# Side-chain replacements in a minibinder against an Asgard Roadblock/LC7 protein

A phenylalanine midway along a helix is the landmark of this site on a Roadblock/LC7 domain-containing protein from the Asgard group. Beside that greasy helix runs the edge of a β-sheet. All structures here were modelled, and every verdict on binding came from a prediction about the interface, never from a measurement.

Target sequence: MIQSIFIINKEGETLASVNIGDFEADDALFGGFMSAIQSFSQKMAGDEIKGMEIGQYRLIISRVNENFLVTIHPQGEDNPKTNHHRLLELCKDNEECLTDNDFIKELKEEAERPVTGADKASEWAEKML

Starting 63-residue minibinder: SKEDVSPDELIAAAARFIARHRRRVGREMRQAKPGELELLFNLIEDDDDESAPKYRLRLLLKN

Co-folded model of the target and the binder:
């Protein structure tokens, strides 16, 4: 199950964070770290970080317009990429309201919803295209 | 769990490690294929304590 969600701008500011499980990080520290490592990776390797494993956590990172969506997963979570993808699609559909309380509540509820066969099929079709 | 290190401790230690080894980490990022890089780091910068636990940072640079 997703432990936390972060939406971070390119300057390292955490625009929104949702604590669901045991991953509780300072918004400023997390945002600064993510922005710094993305900028460093772009400079050194010509590409952004798509994921990270640190300690007992797996992070999946996608770009939403000028921002990053970061989801935090426990090691061994079933279908972490599918869970991330569902939230990514919600963010893409709601780019103008990423910090609204109603949207953040919807994002949390979706993160807590069990994965379905339809969710896996949707992600697979997107990867093929 | 015995490894209940706070996320802030992990993040801060990883950031210090990357800053200390910036040139090496940058070179390895550039050379990574298929776009994965693994780093091992300590929470406390004590190079002489071999019993200190090490933590893994893996960076995934492409899909």
């Amino acid at each position: 199950m997703i432990q936390s969600i972060f939406i971070i701008n390119k300057e390292g500011e955490t625009l929104a964070s949702v604590n669901i499980g045991d991953f509780e990080a300072d918004d400023a520290l997390f945002g600064g770290f993510m922005s710094a490592i993305q900028s460093f990776s772009q400079k050194m390797a010509g590409d952004e970080i798509k994921g990270m494993e640190i300690g007992q956590y797996r992070l999946i990172i996608s770009r939403v317009n000028e921002n990053f969506l970061v989801t935090i997963h426990p090691q061994g979570e079933d279908n972490p990429k599918t869970n991330h993808h569902r939230l990514l699609e919600l963010c893409k559909d709601n780019e103008e309201c990423l910090t609204d309380n109603d949207f953040i509540k919807e994002l949390k509820e979706e993160a807590e919803r069990p994965v379905t066969g339809a969710d896996k099929a949707s992600e697979w079709a997107e990867k093929m295209l | 769990s015995k490894e209940d290190v706070s996320p802030d401790e992990l993040i801060a230690a990883a950031a210090r490690f990357i800053a200390r080894h910036r040139r090496r980490v940058g070179r390895e990022m550039r050379q990574a294929k298929p776009g994965e890089l693994e780093l091992l780091f300590n929470l406390i910068e004590d190079d002489d304590d071999e019993s200190a636990p090490k933590y893994r940072l893996r960076l995934l640079l492409k899909n």

The binder laid its first helix across that phenylalanine, target F33, and neighbouring L29, F30, F40 and M44. Its second strand paired with target residues K50 to G55. Every replacement below was in the binder, and each variant was compared with the incumbent, the best design up to then.

## L10V+A14D+I18H+L60S

This combination brought a large predicted loss, with no reliable pose. In the helix, L10 had touched target I54, G55 and Y57, A14 had faced F33, and I18 had met F40. L60 belonged to the pairing strand. Polar groups against the phenylalanines were plausibly costly, though no one replacement could be blamed.

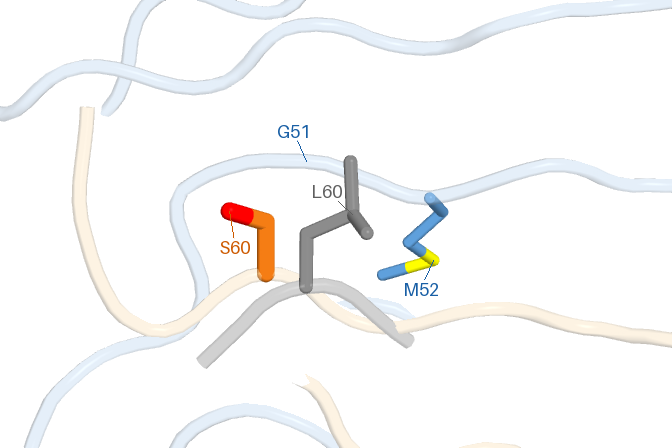
L60S beside target G51 and M52, with the old side chain gray, the new one orange and target residues blue. Each close-up shows one of several predicted models, with close polar atoms joined by dashes; the text goes by what most predictions agree on, which may be fewer bonds.

## A14Q

Computed binding went down. Glutamine still touched target F33, but binder R56 lost its backbone hydrogen bond to target G55, and binder L57 left target I54. The longer, polar side chain may have wedged the neighbouring strands apart.

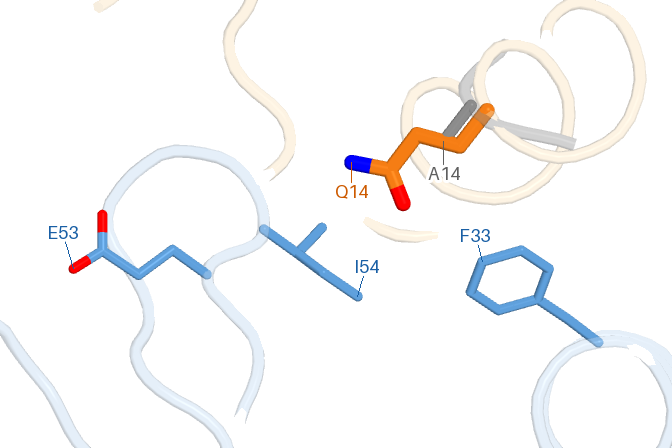
A14Q with target F33, E53 and I54.

## K62E

K62E left predicted binding about level. Both side chains only grazed target K50 from the binder's tail, probably too loosely for the charge reversal to matter.

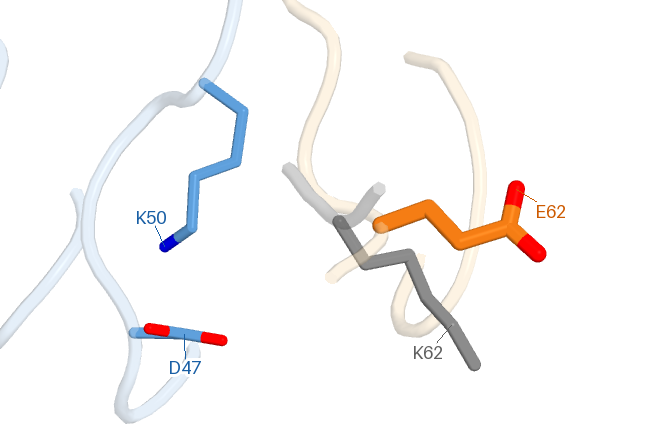
K62E with target D47 and K50.

## R56L

R56L was a far poorer predicted binder and had no dependable pose. Arginine had made a backbone hydrogen bond from the second strand to target G55. Leucine can make that bond too, so the contact did not explain the result.

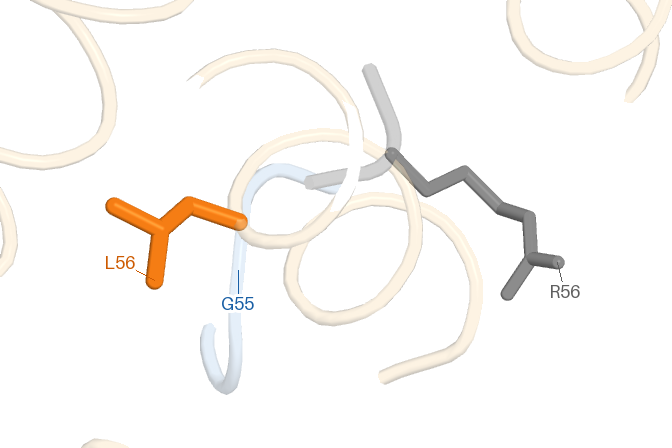
R56L near target G55, with the variant laid onto the incumbent's pose.

## N63M

The modelled interface deteriorated sharply, and the binder could not be placed with confidence. The terminal asparagine had merely brushed target K50, which left so large an effect unexplained.

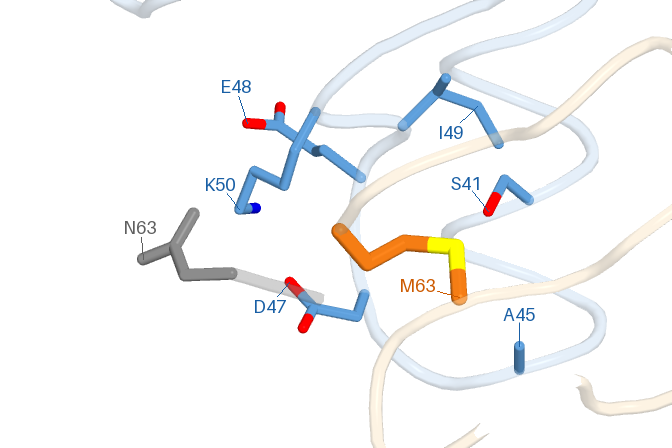
N63M, overlaid on the incumbent's pose, with target S41, A45 and D47 to K50.

## K62D

Computed binding hardly moved. Like glutamate, aspartate stayed at the fringe of target K50, again suggesting that an acid had little to gain here.

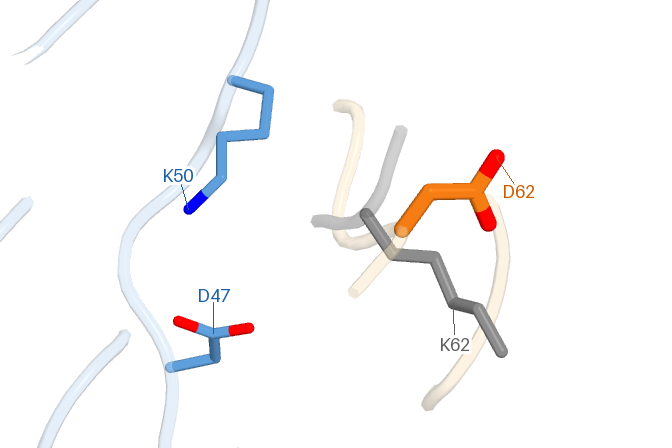
K62D with target D47 and K50.

## L10I+R56Q+L57E+K62P

A large predicted loss followed, and no trustworthy pose emerged. L57E put a charge where a strand leucine had rested on target M52 and I54, making it a likely suspect. However, the variant also altered helical L10, strand residue R56 and the tail.

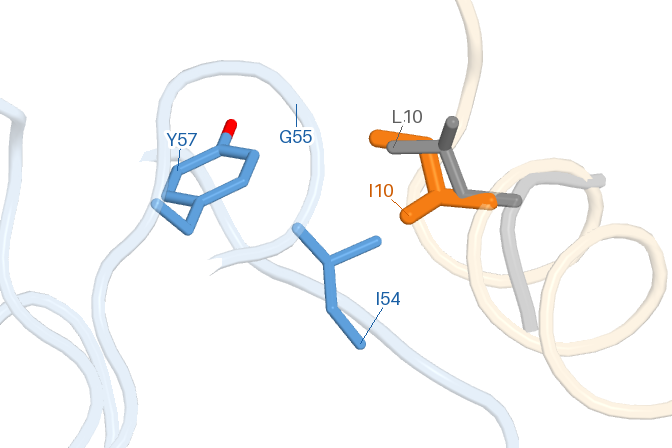
L10I with target I54, G55 and Y57.

## L10E+I11Y+A14W+R22E

Computed binding fell steeply, leaving the pose uncertain. All these positions lined the helix, with I11 against target L29, F30 and F33, and R22 against F40. Bulky rings at 11 and 14 may have crowded F33, while glutamate at 10 would have suited target I54 poorly.

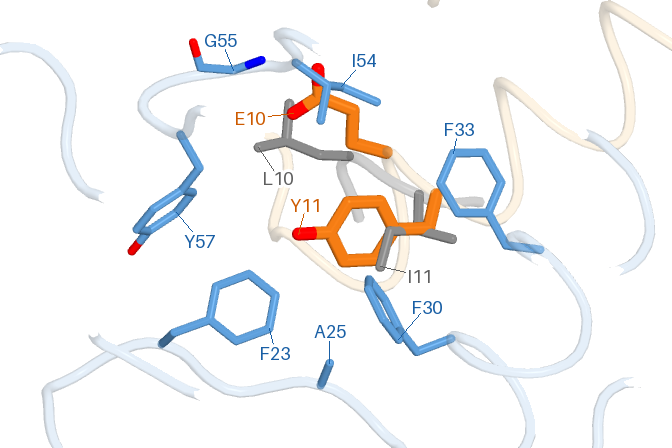
I11Y and L10E with target F23, A25, F30, F33, I54, G55 and Y57.

## R56Y+L57Y+L59Q+L60Y

This variant was a poorer predicted binder. The pose shifted, none of the replaced strand residues kept a steady contact, and binder R58 lost its backbone bond to target E53. New contacts, including binder I18 with target I37, apparently could not make up for the disrupted strand pairing.

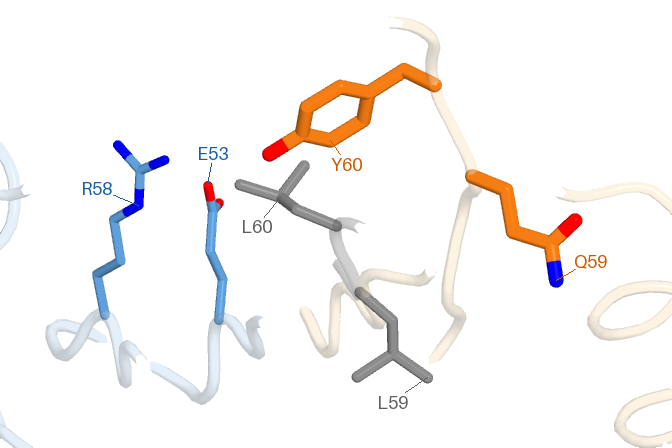
L60Y and L59Q with target E53 and R58, with the old binder laid onto the new pose.

## L59V

The modelled interface deteriorated. From the second strand, leucine had reached target I37, I49 and M52. Valine kept I49 and M52 but fell short of I37 on the target helix, suggesting that length mattered as well as hydrophobicity.

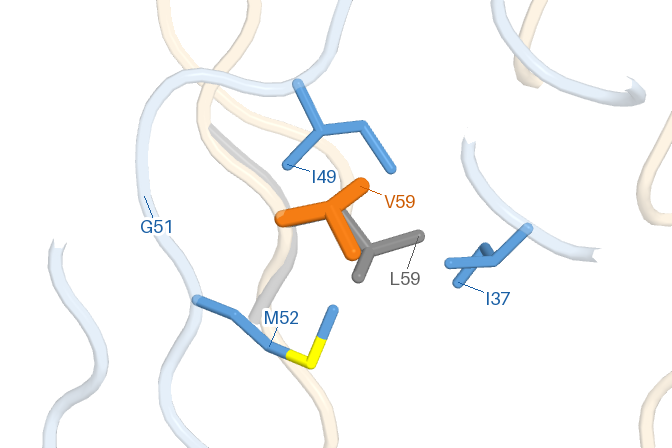
L59V with target I37, I49, G51 and M52.

## D8N

Predicted binding was essentially unchanged. Near the start of the helix, asparagine preserved the contacts with target A25 and L29 and the hydrogen bond to the D26 backbone. The negative charge therefore seemed dispensable.

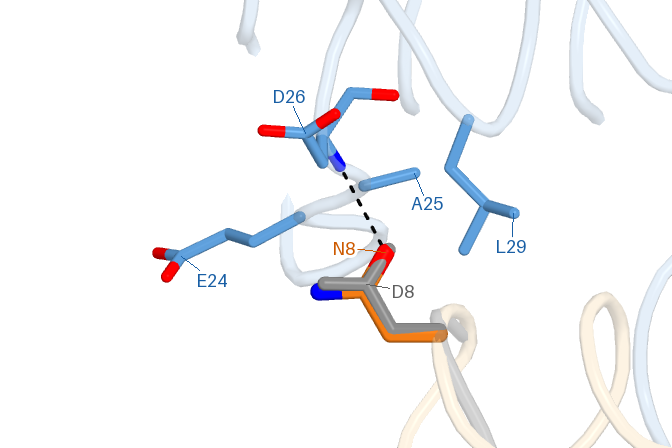
D8N with target E24, A25, D26 and L29.

## L61W

L61W gave a predicted gain and became the incumbent. Just past the second strand, leucine had touched only target I49. Tryptophan also covered A45 and D47, and its backbone hydrogen-bonded to target K50. The broad ring probably anchored the strand's end, even though binder R22 now sat near the like-charged target K43.

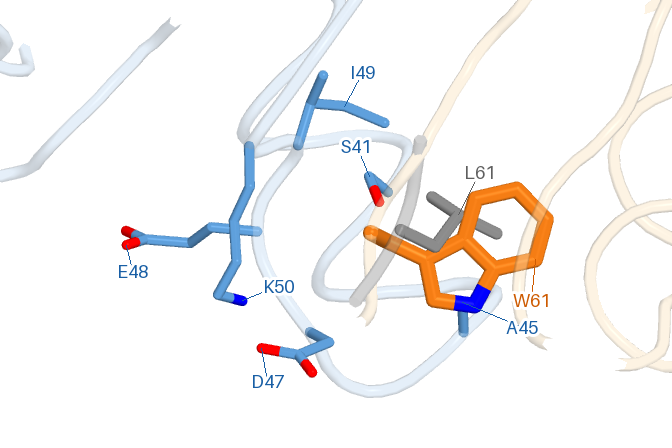
L61W with target S41, A45 and D47 to K50.

## I11K+I18E+R22H+K62N

On the W61 background, this set caused a large predicted loss, with no credible pose. Helix residues I11 and I18 had covered target phenylalanines, where charges would be expensive to bury. Any relief from removing R22's charge near target K43 could not be separated out, nor could the tail replacement.

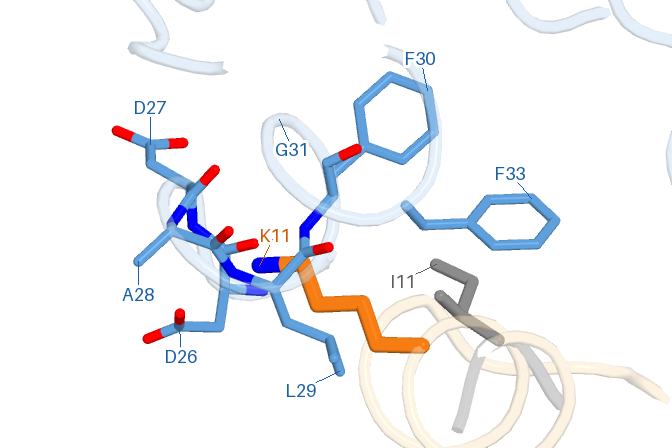
I11K, overlaid on the incumbent's pose, with target D26 to G31 and F33.

## M29D

Computed binding dropped. Late in the helix, methionine had spanned target F40, S41 and M44, whereas aspartate touched only M44. Binder A12, I18 and V25 picked up contacts and L10 left target G55. A short, charged side chain was probably a poor cover for this largely nonpolar patch.

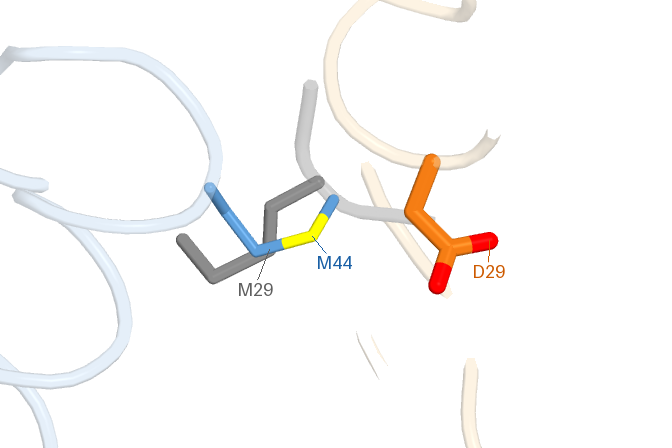
M29D by target M44, with the old binder laid onto the new pose.

## E9R+N42G+D47E+L60V

The modelled interface improved, and this variant, still carrying W61, became the incumbent. Binder position 9 in the helix and loop positions 42 and 47 made no steady target contact before or after. V60 kept leucine's contact with target G51 and its backbone bonds to K50 and G51. Valine suits β-strands and glycine suits turns, but the contacts neither explained the gain nor singled out a replacement.

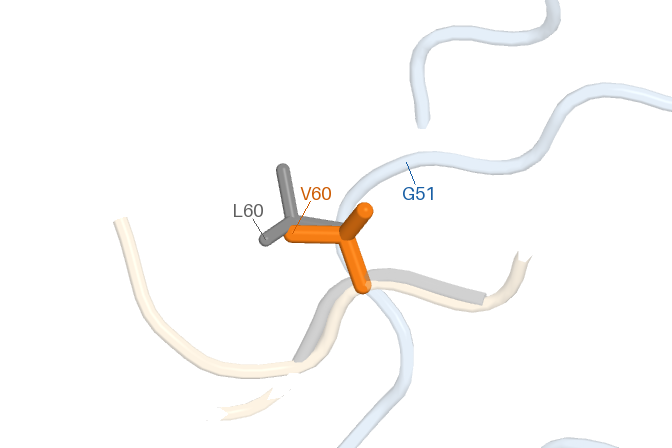
L60V with target G51.

## L10F+M29V+R58A+L59M

This was a much poorer predicted binder, without a convincing pose. R58A removed the side chain that had salt-bridged to target E53. The other replacements reshaped nonpolar contacts with target I54, F40 and I37, so the cause may have been shared.

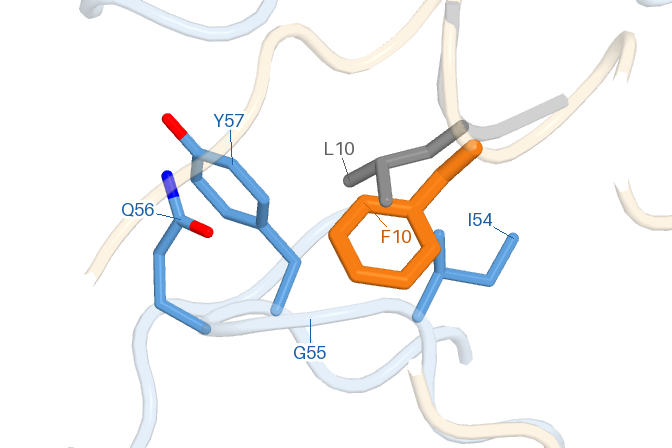
L10F with target I54, G55, Q56 and Y57.

## D8E+I11L+A12K+W61M

The result was a predicted loss. M61 touched only target I49 and lacked the K50 backbone bond, much like the original leucine. In the helix, L11 kept target F33 but lost L29 and F30, while E8 preserved its contacts and K12 settled on L29. Thinner packing at 11 and 61 was a plausible cause.

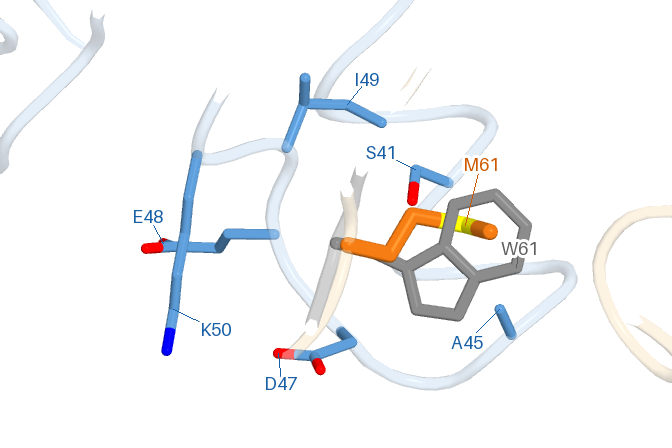
W61M with target S41, A45 and D47 to K50.

## L10F+A12V+L57F+N63R

Computed binding went down. Binder F57 added target F33, V12 met L29, and R63 reached target K50 and S62. However, binder F10 lost target Y57, as did P7. Binder F41 left target I54, and R56 lost a salt bridge the incumbent had made to target E53. The new rings may have crowded the region around I54.

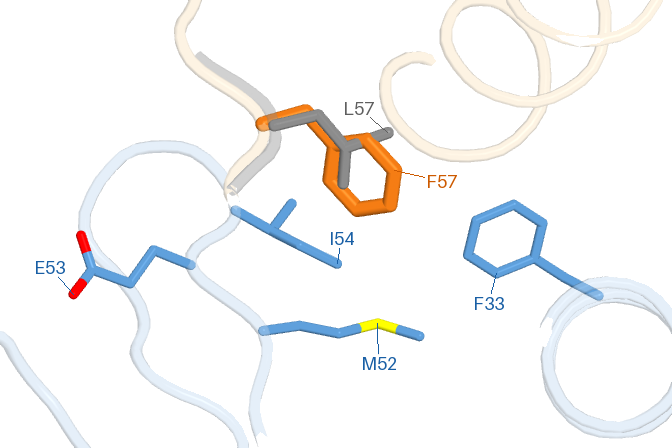
L57F with target F33, M52, E53 and I54.

## What the predictions favor

The best design was E9R+N42G+D47E+L60V+L61W, a far better predicted binder than the start, with a confidently modelled interface.

Final sequence: SKEDVSPDRLIAAAARFIARHRRRVGREMRQAKPGELELLFGLIEDEDDESAPKYRLRLVWKN

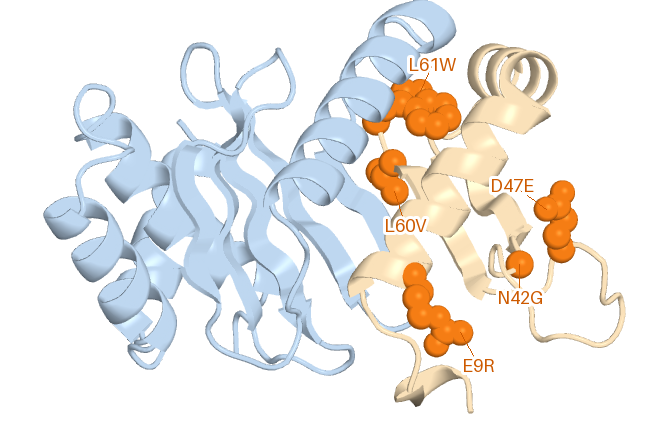
The final complex, with the target pale blue, the binder pale orange and side chains changed from the start as orange spheres.

Along the binder helix, the predictions favored a nonpolar face: L10 at target I54 and Y57, I11 and a small A14 at F33, I18 at F40, and M29 across F40 and M44. The evidence for 14 and 29 included single replacements, while that for 10, 11 and 18 came only from combinations.

On the strand, they favored intact backbone pairing, with R56 and R58 beside target E53, L57 on M52 and I54, and a side chain at 59 long enough to reach I37. Tryptophan at 61, covering target A45, D47 and I49, gave the only predicted gain traceable to one replacement.

Binder position 8 tolerated asparagine and position 62 tolerated acids. The models argued against charges on the nonpolar face, extra bulk near target F33 and I54, and shortening L59. They also disfavored R56L and N63M, for reasons the contacts did not reveal.